# A nanobody on the helical face of a PRELI domain protein

Let's begin with a phenylalanine. It sits on a helix of our target, between a methionine and another aromatic ring, where two different loops of a nanobody reach it. The target is PRELI domain-containing protein 2-like isoform X1, from Lineus longissimus. Every structure and binding effect here is computed, and nothing has been measured.

The target: MVIHIDVKHVFKYPIESVAHAHLNKYIIAKDNFVERIDTHEKKVDGLAGLVYRRRIATCTNVVPYLLRKLNLLNEPNIHLEEESWFYHRRRRLELKSRSLTWSHYALLSEESTFEPCETNTKWTVLRQHGMINIHGIGPLGRLIEMFAEGFLHQGVKRGLNNMEQLLHDHHGVPDSNVPSVNKEDGETHTTTNFHSSGT

The starting nanobody: QVQLQESGGGLVQPGGSLRLSCAASGSIFDLFVRGWYRQVPGKERELVATILYSGRTAFADSARGRFTISRGNAKNTVYLQMNNLKPEDTAVYYCWSFQPFSDDGGTWGQGTQVTVSS

The predicted pose of the binder on its target:
């Protein structure tokens, strides 16, 4: 069974702010779900203006205790892989994420794009497509599907709320009817290492 | 920040019916997966039924065909209709909400006693 979610969200902040917030959110702010994120690969193409990262997030296992009794989902941690492509001259961030844990039973995957809003280039549009493919089916298959669907929906909400809060705290009020400052938050002008974040 | 309050428990004769209610506070995403568990003293809690915000449901084998779970119209209330009750259904019934990003993975109500006299 395959479960899908499609999300469109507008951050009222420039993509440089949104990309910076996303790539650094687990460094800047404590996160109860993501315990650790490790960069396993980084490639910089200065001519193309591309920064690629592959990161692995070690996350808290949030499967309800009743499902853990099945010994199918009772791992101490969940591992998620995130690949990010930041095209800073094209002003575009692309993310691909997938689960590394429970591959015998399920694959979580997510694809996201961030780009300037067509109607206001000071704003950023996120388009996100999440998917869970569940293929290890036991007598509790329908129950597992419902918890996975709930996890996906709540994970999207949590991710959006965390981003909005981080942007508000570190980049000022949204650019709407009240002018917020259009300031560069960092003056870093050398090689900048961005960490992408998991879901 | 989700709070759950059960009601509707009580004493019933075998073959009888009860309707449990669970009122909740919280945003729609915090209440996306709701359910009912039950616990007999000295045993672990066991799942009875679950419902998504969309109305999609699932049941444990012991409840299938006798119990139904539903949501109130545009409300944060979930109902468990229990029919053809048996003495084996005697337990404390807990309303539950799935919150994977909370400390315990979810929120429990205080519980309501259901007693089916034999």
């Amino acid at each position: 069974m395959v479960i899908h979610i499609d999300v469109k969200h507008v951050f009222k902040y420039p993509i440089e702010s949104v990309a910076h917030a996303h790539l650094n959110k687990y460094i800047i702010a404590k996160d109860n779900f993501v315990e650790r994120i490790d960069t396993h690969e980084k490639k910089v193409d200065g001519l193309a203006g591309l920064v690629y990262r592959r990161r692995i997030a070690t996350c808290t296992n949030v499967v309800p205790y009743l499902l853990r009794k099945l010994n199918l989902l009772n791992e101490p941690n969940i591992h998620l892989e995130e690949e990010s492509w930041f095209y800073h001259r094209r002003r575009r961030l692309e993310l691909k994420s997938r689960s590394l844990t429970w591959s015998h039973y399920a694959l979580l995957s997510e694809e996201s794009t961030f780009e300037p809003c067509e109607t206001n280039t000071k704003w950023t549009v996120l388009r996100q497509h999440g998917m869970i493919n569940i293929h290890g089916i036991g007598p509790l298959g329908r129950l597992i599907e419902m918890f996975a669907e709930g996890f996906l929906h709540q994970g999207v909400k949590r991710g959006l709320n965390n981003m909005e809060q981080l942007l508000h705290d570190h980049h000022g009020v949204p650019d709407s009817n009240v002018p917020s400052v259009n300031k560069e938050d960092g003056e870093t002008h050398t090689t900048t290492n961005f960490h992408s974040s998991g879901t | 920040q989700v709070q759950l309050q059960e009601s509707g428990g009580g004493l019933v004769q075998p073959g009888g019916s009860l309707r449990l209610s669970c009122a909740a506070s919280g945003s729609i995403f915090d209440l996306f997966v709701r359910g009912w568990y039950r616990q007999v003293p000295g045993k672990e809690r066991e799942l009875v039924a679950t419902i998504l915000y969309s109305g999609r449901t699932a049941f444990a084998d012991s409840a299938r065909g006798r119990f139904t779970i539903s949501r109130g119209n545009a409300k944060n209330t979930v109902y468990l209709q229990m029919n053809n009750l048996k003495p084996e259904d005697t337990a404390v019934y807990y309303c539950w909400s799935f919150q994977p990003f909370s400390d315990d993975g979810g929120t429990w109500g205080q519980g309501t006693q259901v007693t089916v006299s034999s």

Numbering runs sequentially along each chain, without an antibody scheme. Our phenylalanine is the target's F147, touched by the binder's V33 in CDR1 and by W96 and F98 in CDR3. CDR2 lies toward the target's R142 and M146, while CDR3 spreads across its F151, V62 and P64. Each candidate is made from the best design so far and compared with it.

## CDR2 and its neighbouring loops

We start with A58F. The binder's A58, in CDR2, rests against the target's R142 and M146. Carrying A58F, the nanobody is probably a weaker binder than the starting design. No reliable pose emerges, so we can only infer that a ring is hard to accommodate with the surrounding residues as they are.

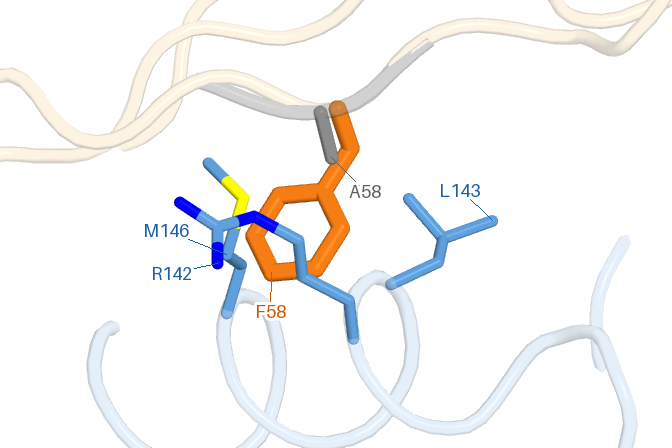
A58F laid onto the earlier pose, with the old side chain gray, the new one orange, and target R142, L143 and M146 blue. In every panel, a dashed line is a polar contact in that particular model; a bond that most other predictions lack is treated as absent in the text.

Next is L52S, at a CDR2 leucine lying on the target's M146 and E149. The predicted interface is worse, and the binder's placement is uncertain. Serine is short and polar, so it plausibly gives up the leucine's nonpolar packing along the helix.

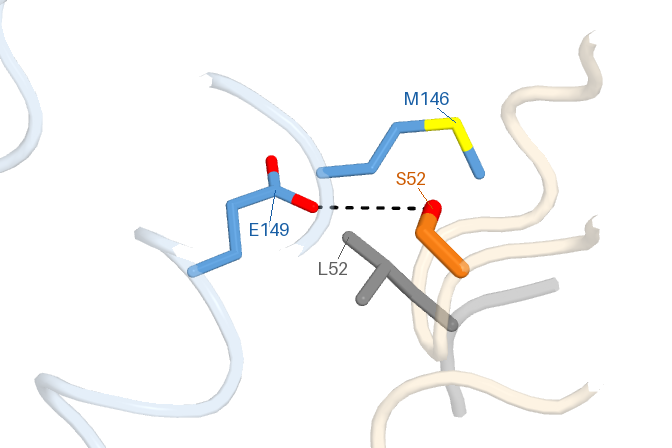
L52S beside target M146 and E149.

Now take S27T+D30S+P100G. The binder's S27 grazes the target's K157, D30 forms a salt bridge with that lysine, and P100 sits against target V62, F151 and Q154. With these mutations, the modelled hold loosens. We have no trustworthy new contacts. Losing the charge pair or the rigid proline could each cost something, but we cannot separate them.

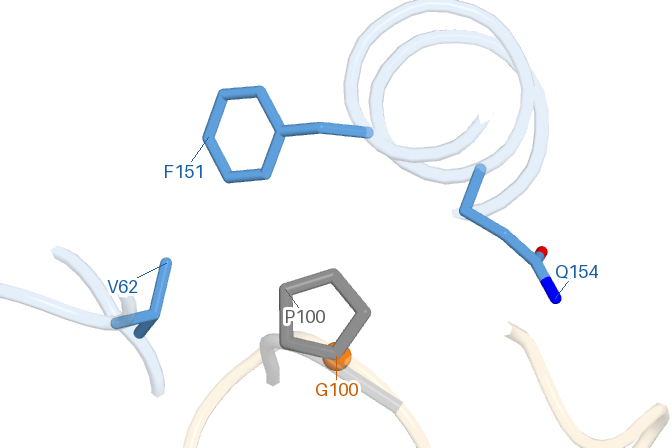
P100G beside target V62, F151 and Q154.

In F29S+A58F+F98L, the alanine by target R142 and M146 changes along with two binder rings. F29 leans on the target's K157, while F98 covers its P64, F147 and F151 and makes a backbone hydrogen bond to Q154. This candidate is predicted to bind more weakly, and its pose is unresolved. A58F already loses alone on this design, so we learn little about the other mutations.

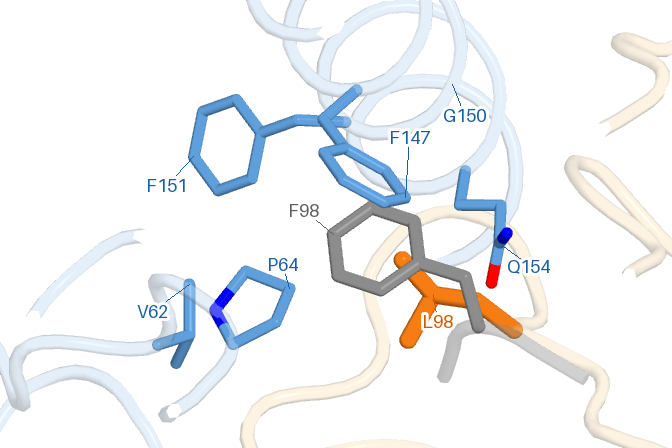
F98L laid onto the earlier pose, near target P64, F147, F151 and Q154.

D103S changes a CDR3 aspartate that has no lasting contact with the target. The computed interface is about as good as before. Serine finds no partner either, which suggests that this charge matters little. We keep the starting design.

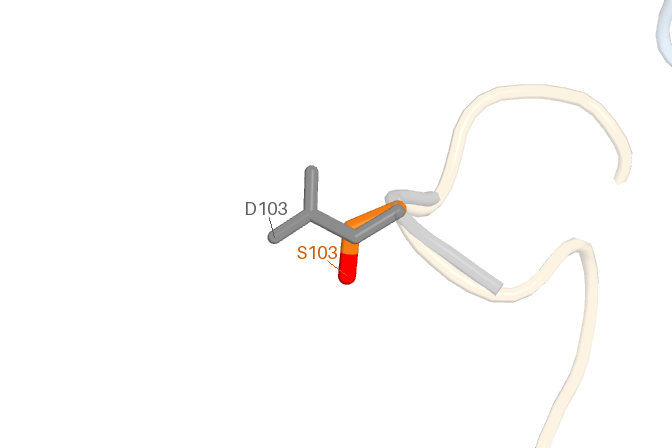
D103S, with no target residue near enough to draw.

F32I replaces a CDR1 ring lying across the target's E149, G150 and H153. With F32I, the predicted hold is essentially unchanged, and the mutation is not kept. Isoleucine still meets G150 and H153, though not E149. Elsewhere, binder R56 loses its salt bridge to E149, and A58 leaves target M146. A smaller hydrophobic side chain apparently suffices here.

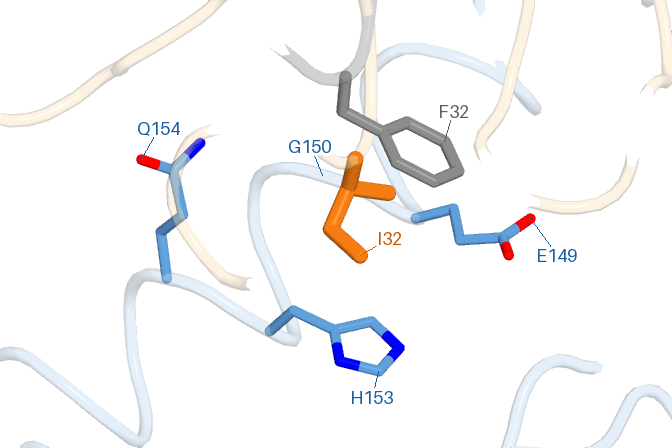
F32I beside target E149, G150, H153 and Q154.

A58L returns us to the alanine facing target R142 and M146. Carrying leucine there, the nanobody is expected to bind more weakly. There is no dependable pose, but as with phenylalanine, added bulk seems to suit the starting design poorly.

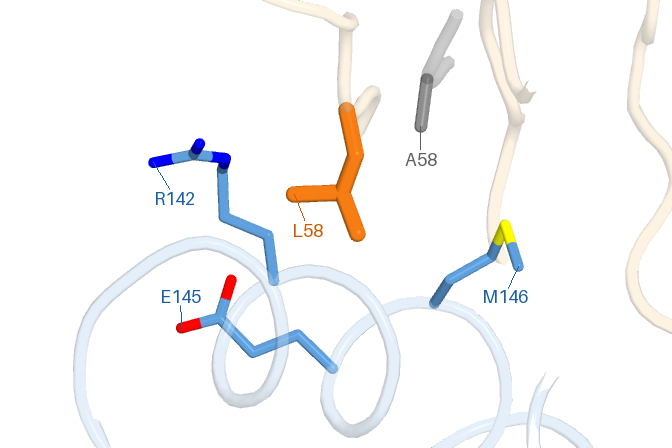
A58L beside target R142, E145 and M146.

F32Y+T50F+P100S involves all three loops. The binder's F32 touches target E149, G150 and H153, its T50 touches L143, and its P100 touches V62, F151 and Q154. The interface is predicted to be worse. The new contacts cannot be placed; crowding at position 50 and a floppier CDR3 are both possible causes.

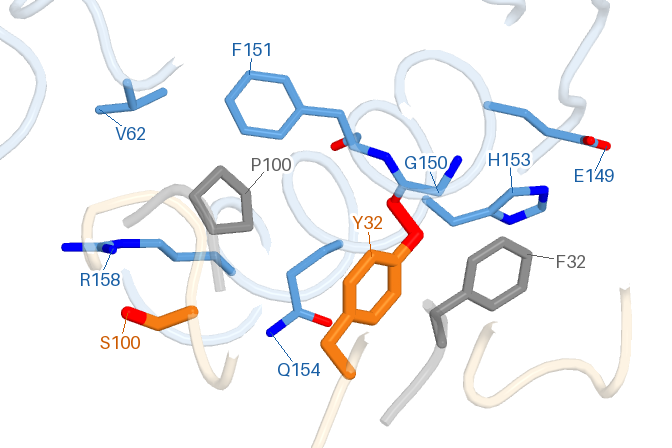
F32Y and P100S among target V62, G150, F151, H153 and Q154.

## CDR1 and the middle of the helix

S27G removes the small binder side chain that just brushes the target's K157. With S27G, the modelled hold loosens, and no clear pose remains. So faint a contact hardly explains that. Perhaps glycine makes CDR1 too flexible.

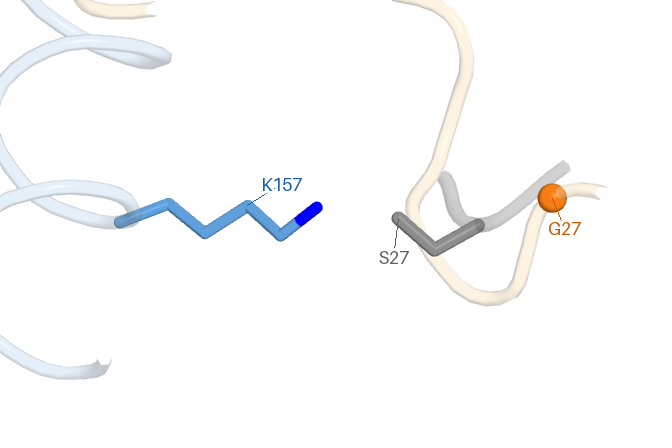
S27G laid onto the earlier pose, near target K157.

Consider F29Y+R56G+F98T. The binder's F29 rests on target K157, and R56 pairs with target E149 while lying near the like-charged R142. F98 covers the patch of P64, F147 and F151. Carrying this set, the nanobody is predicted to be a weaker binder. Without a settled pose, we can suspect the lost ring or the lost salt bridge, but cannot choose.

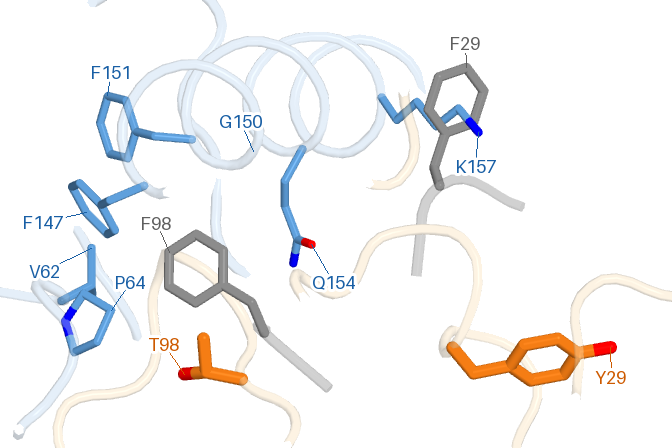
F98T and F29Y with target P64, F147, F151 and K157.

F29K+T57N+F98M changes those same two rings, plus the binder's T57, whose backbone hydrogen-bonds to target R142. The computed interface is worse, and the geometry uncertain. Lysine might repel the target's K157, and methionine might cover the F147 patch less well than a flat ring.

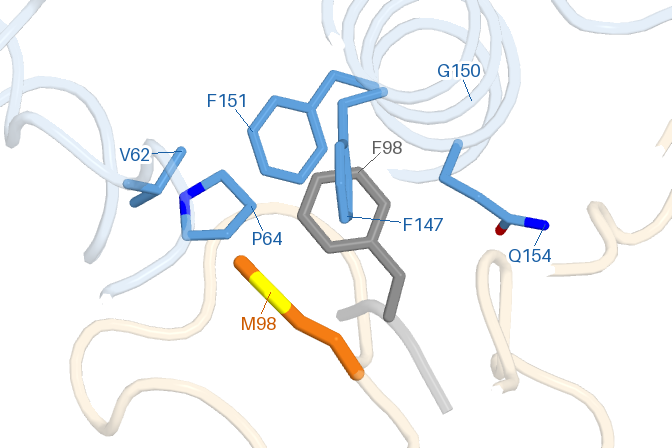
F98M beside target P64, F147, F151 and Q154.

Then comes F29S+F32I+S54T. The binder's F29 touches target K157, F32 spans E149, G150 and H153, and S54 in CDR2 has no regular partner. With these mutations, the predicted hold tightens, and this becomes the best design so far.

I32 now meets target G150, H153 and Q154, while S29 and T54 make no steady contact. Binder Y53 gains a hydrogen bond to H153, and L52 and A58 lose touch with target M146. Since F32I alone is neutral, the gain presumably needs at least one companion, perhaps to let the loops settle differently.

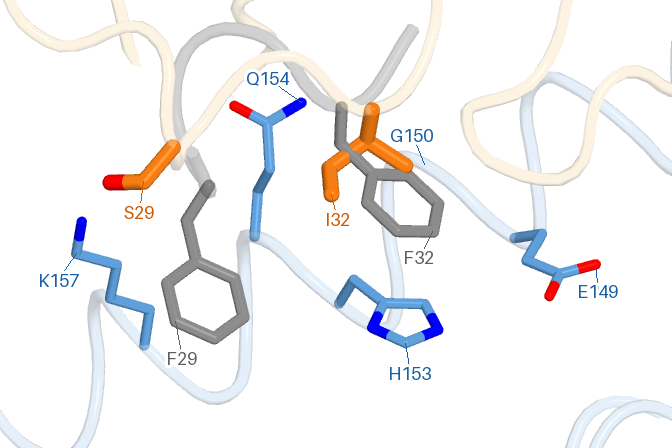
F32I and F29S with target G150, H153, Q154 and K157.

## The surface around the target's L143 and M146

On that new design, T50Y enlarges a CDR2 threonine that now touches target L143 and M146. Carrying T50Y, the nanobody is predicted to be a far weaker binder. It cannot be placed reliably. Both candidates with a ring at position 50 lose, which suggests there is little room here.

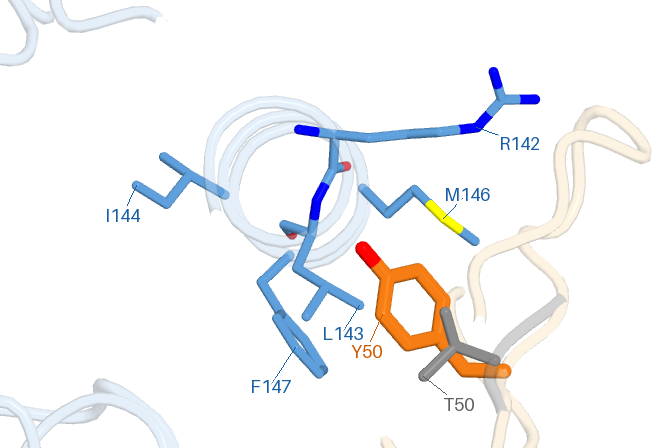
T50Y laid onto the earlier pose, near target L143, M146 and F147.

In T54S+A58F+F98Y, the binder's T54 has no steady partner, A58 lies against target R142 and L143, and F98 contacts P64, F147, G150, F151 and Q154. The modelled interface is far worse, with no pose we can trust. Tyrosine may push a hydroxyl into a nonpolar patch, although this candidate does not isolate that effect.

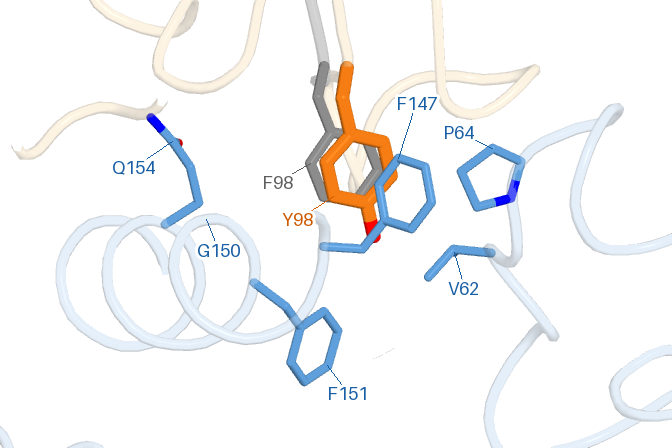
F98Y beside target P64, F147, G150 and F151.

Now V33L+Y53F+A58F. The binder's V33 touches target F147, Y53 leans on H153 and hydrogen-bonds to it, and A58 meets R142 and L143. With this set, the computed hold tightens, and all three mutations are carried forward.

L33 reaches target M146 as well as F147. F53 stays on H153 without the hydrogen bond, and F58 lies against R142 and L143. Binder R56 picks up M146, while I32 loses target G150. Notice that A58F, a loss on the starting design, is now part of a gain. Its neighbours may let the ring fit, but no single mutation can take the credit.

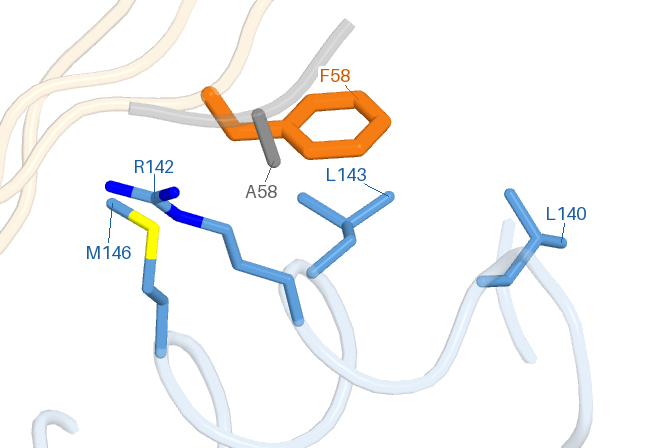
A58F beside target L140, R142, L143 and M146.

## CDR3 and the stretch around the target's P64

F98R replaces the binder ring that covers target P64, F147, G150 and F151, at the residue whose backbone bonds to Q154. Carrying F98R, the nanobody is expected to bind far more weakly than the best design so far. No credible pose results. The likely trouble is a positive charge forced onto a hydrophobic surface, along with the loss of a well-fitted ring.

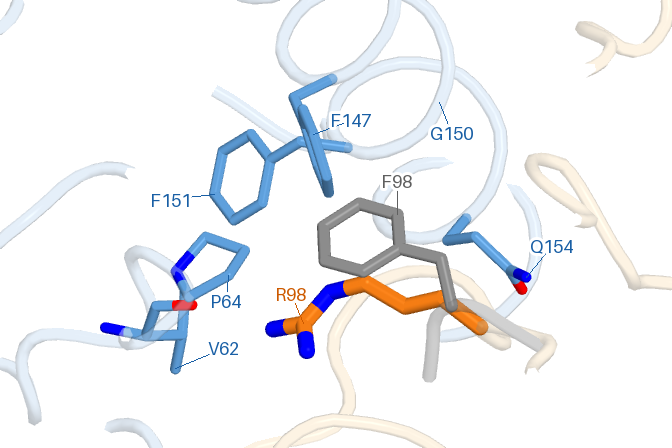
F98R laid onto the earlier pose, near target P64, F147, G150 and F151.

G106E gives a side chain to a CDR3 glycine with no consistent target contact. The predicted interface is better, and we keep the mutation. E106 lies against target P64 and Y65 and hydrogen-bonds to the backbone of Y65. A carboxylate suits an exposed backbone NH at the start of a helix, which may explain the gain.

Other contacts shift too. Binder I32 and F53 gain target G150, and L52 regains M146, while W96 leaves F147 and F98 leaves G150 and F151.

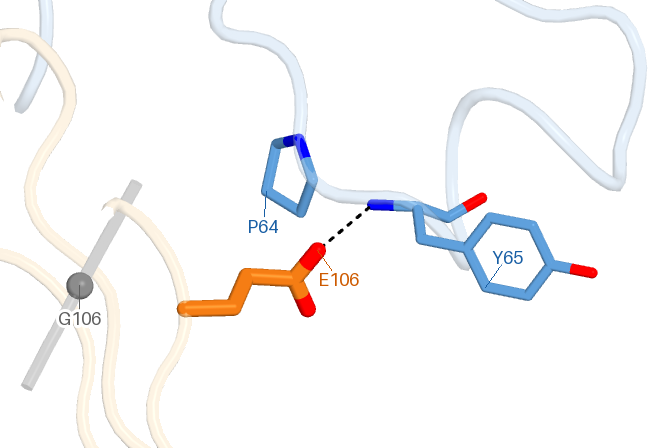
G106E beside target P64 and Y65.

G105R changes the neighbouring binder glycine, also without a steady partner. With G105R, the modelled hold tightens, and this mutation stays too. R105 rests on target V62, though near the like-charged R68, and binder R56 stops packing against target R142. Arginine's long nonpolar stem may gain more on the valine than the repulsion costs.

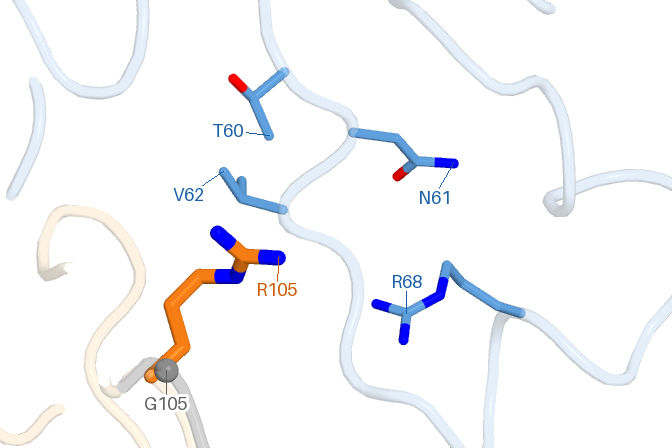
G105R beside target T60, N61, V62 and R68.

## The interface as a whole

That candidate is the best overall, predicted to bind far better than the start. It carries F29S+F32I+V33L+Y53F+S54T+A58F+G105R+G106E.

Its sequence: QVQLQESGGGLVQPGGSLRLSCAASGSISDLILRGWYRQVPGKERELVATILFTGRTFFADSARGRFTISRGNAKNTVYLQMNNLKPEDTAVYYCWSFQPFSDDRETWGQGTQVTVSS

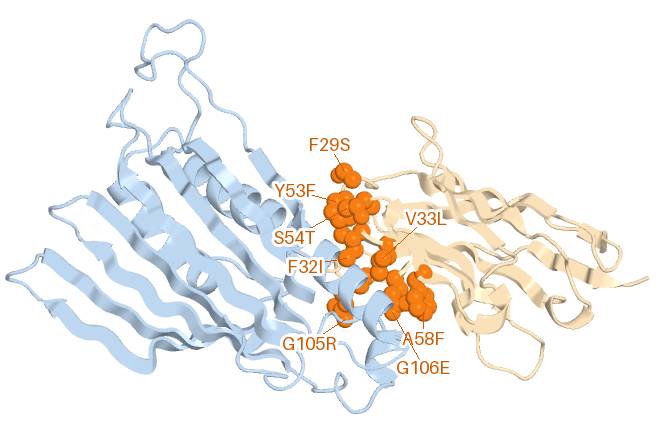
The final complex, with the target pale blue, the binder pale orange, and side chains that differ from the start as orange spheres.

So what does this target want? The predictions favor hydrophobic cover along its helix. The binder's L33 and F98 meet target F147, while L33, L52 and F58 gather around M146. I32 and F53 cover target G150, and P100 and F101 sit on F151. Binder F101 is never varied, so its importance rests on contacts alone, as does that of the salt bridge from framework E44 to target K69.

At the edge, the predictions favor longer side chains in place of CDR3's glycines: a glutamate at 106 to accept a hydrogen bond from the target's Y65 backbone, and an arginine at 105 to lie on its V62.

They also favor keeping phenylalanine at binder position 98, since every candidate replacing it loses, although only arginine is tested alone. They disfavor a ring at 50, serine at 52 and glycine at 27. Bulk at 58 depends on its company: it loses alone on the starting design, and features in a predicted gain when it arrives with L33 and F53.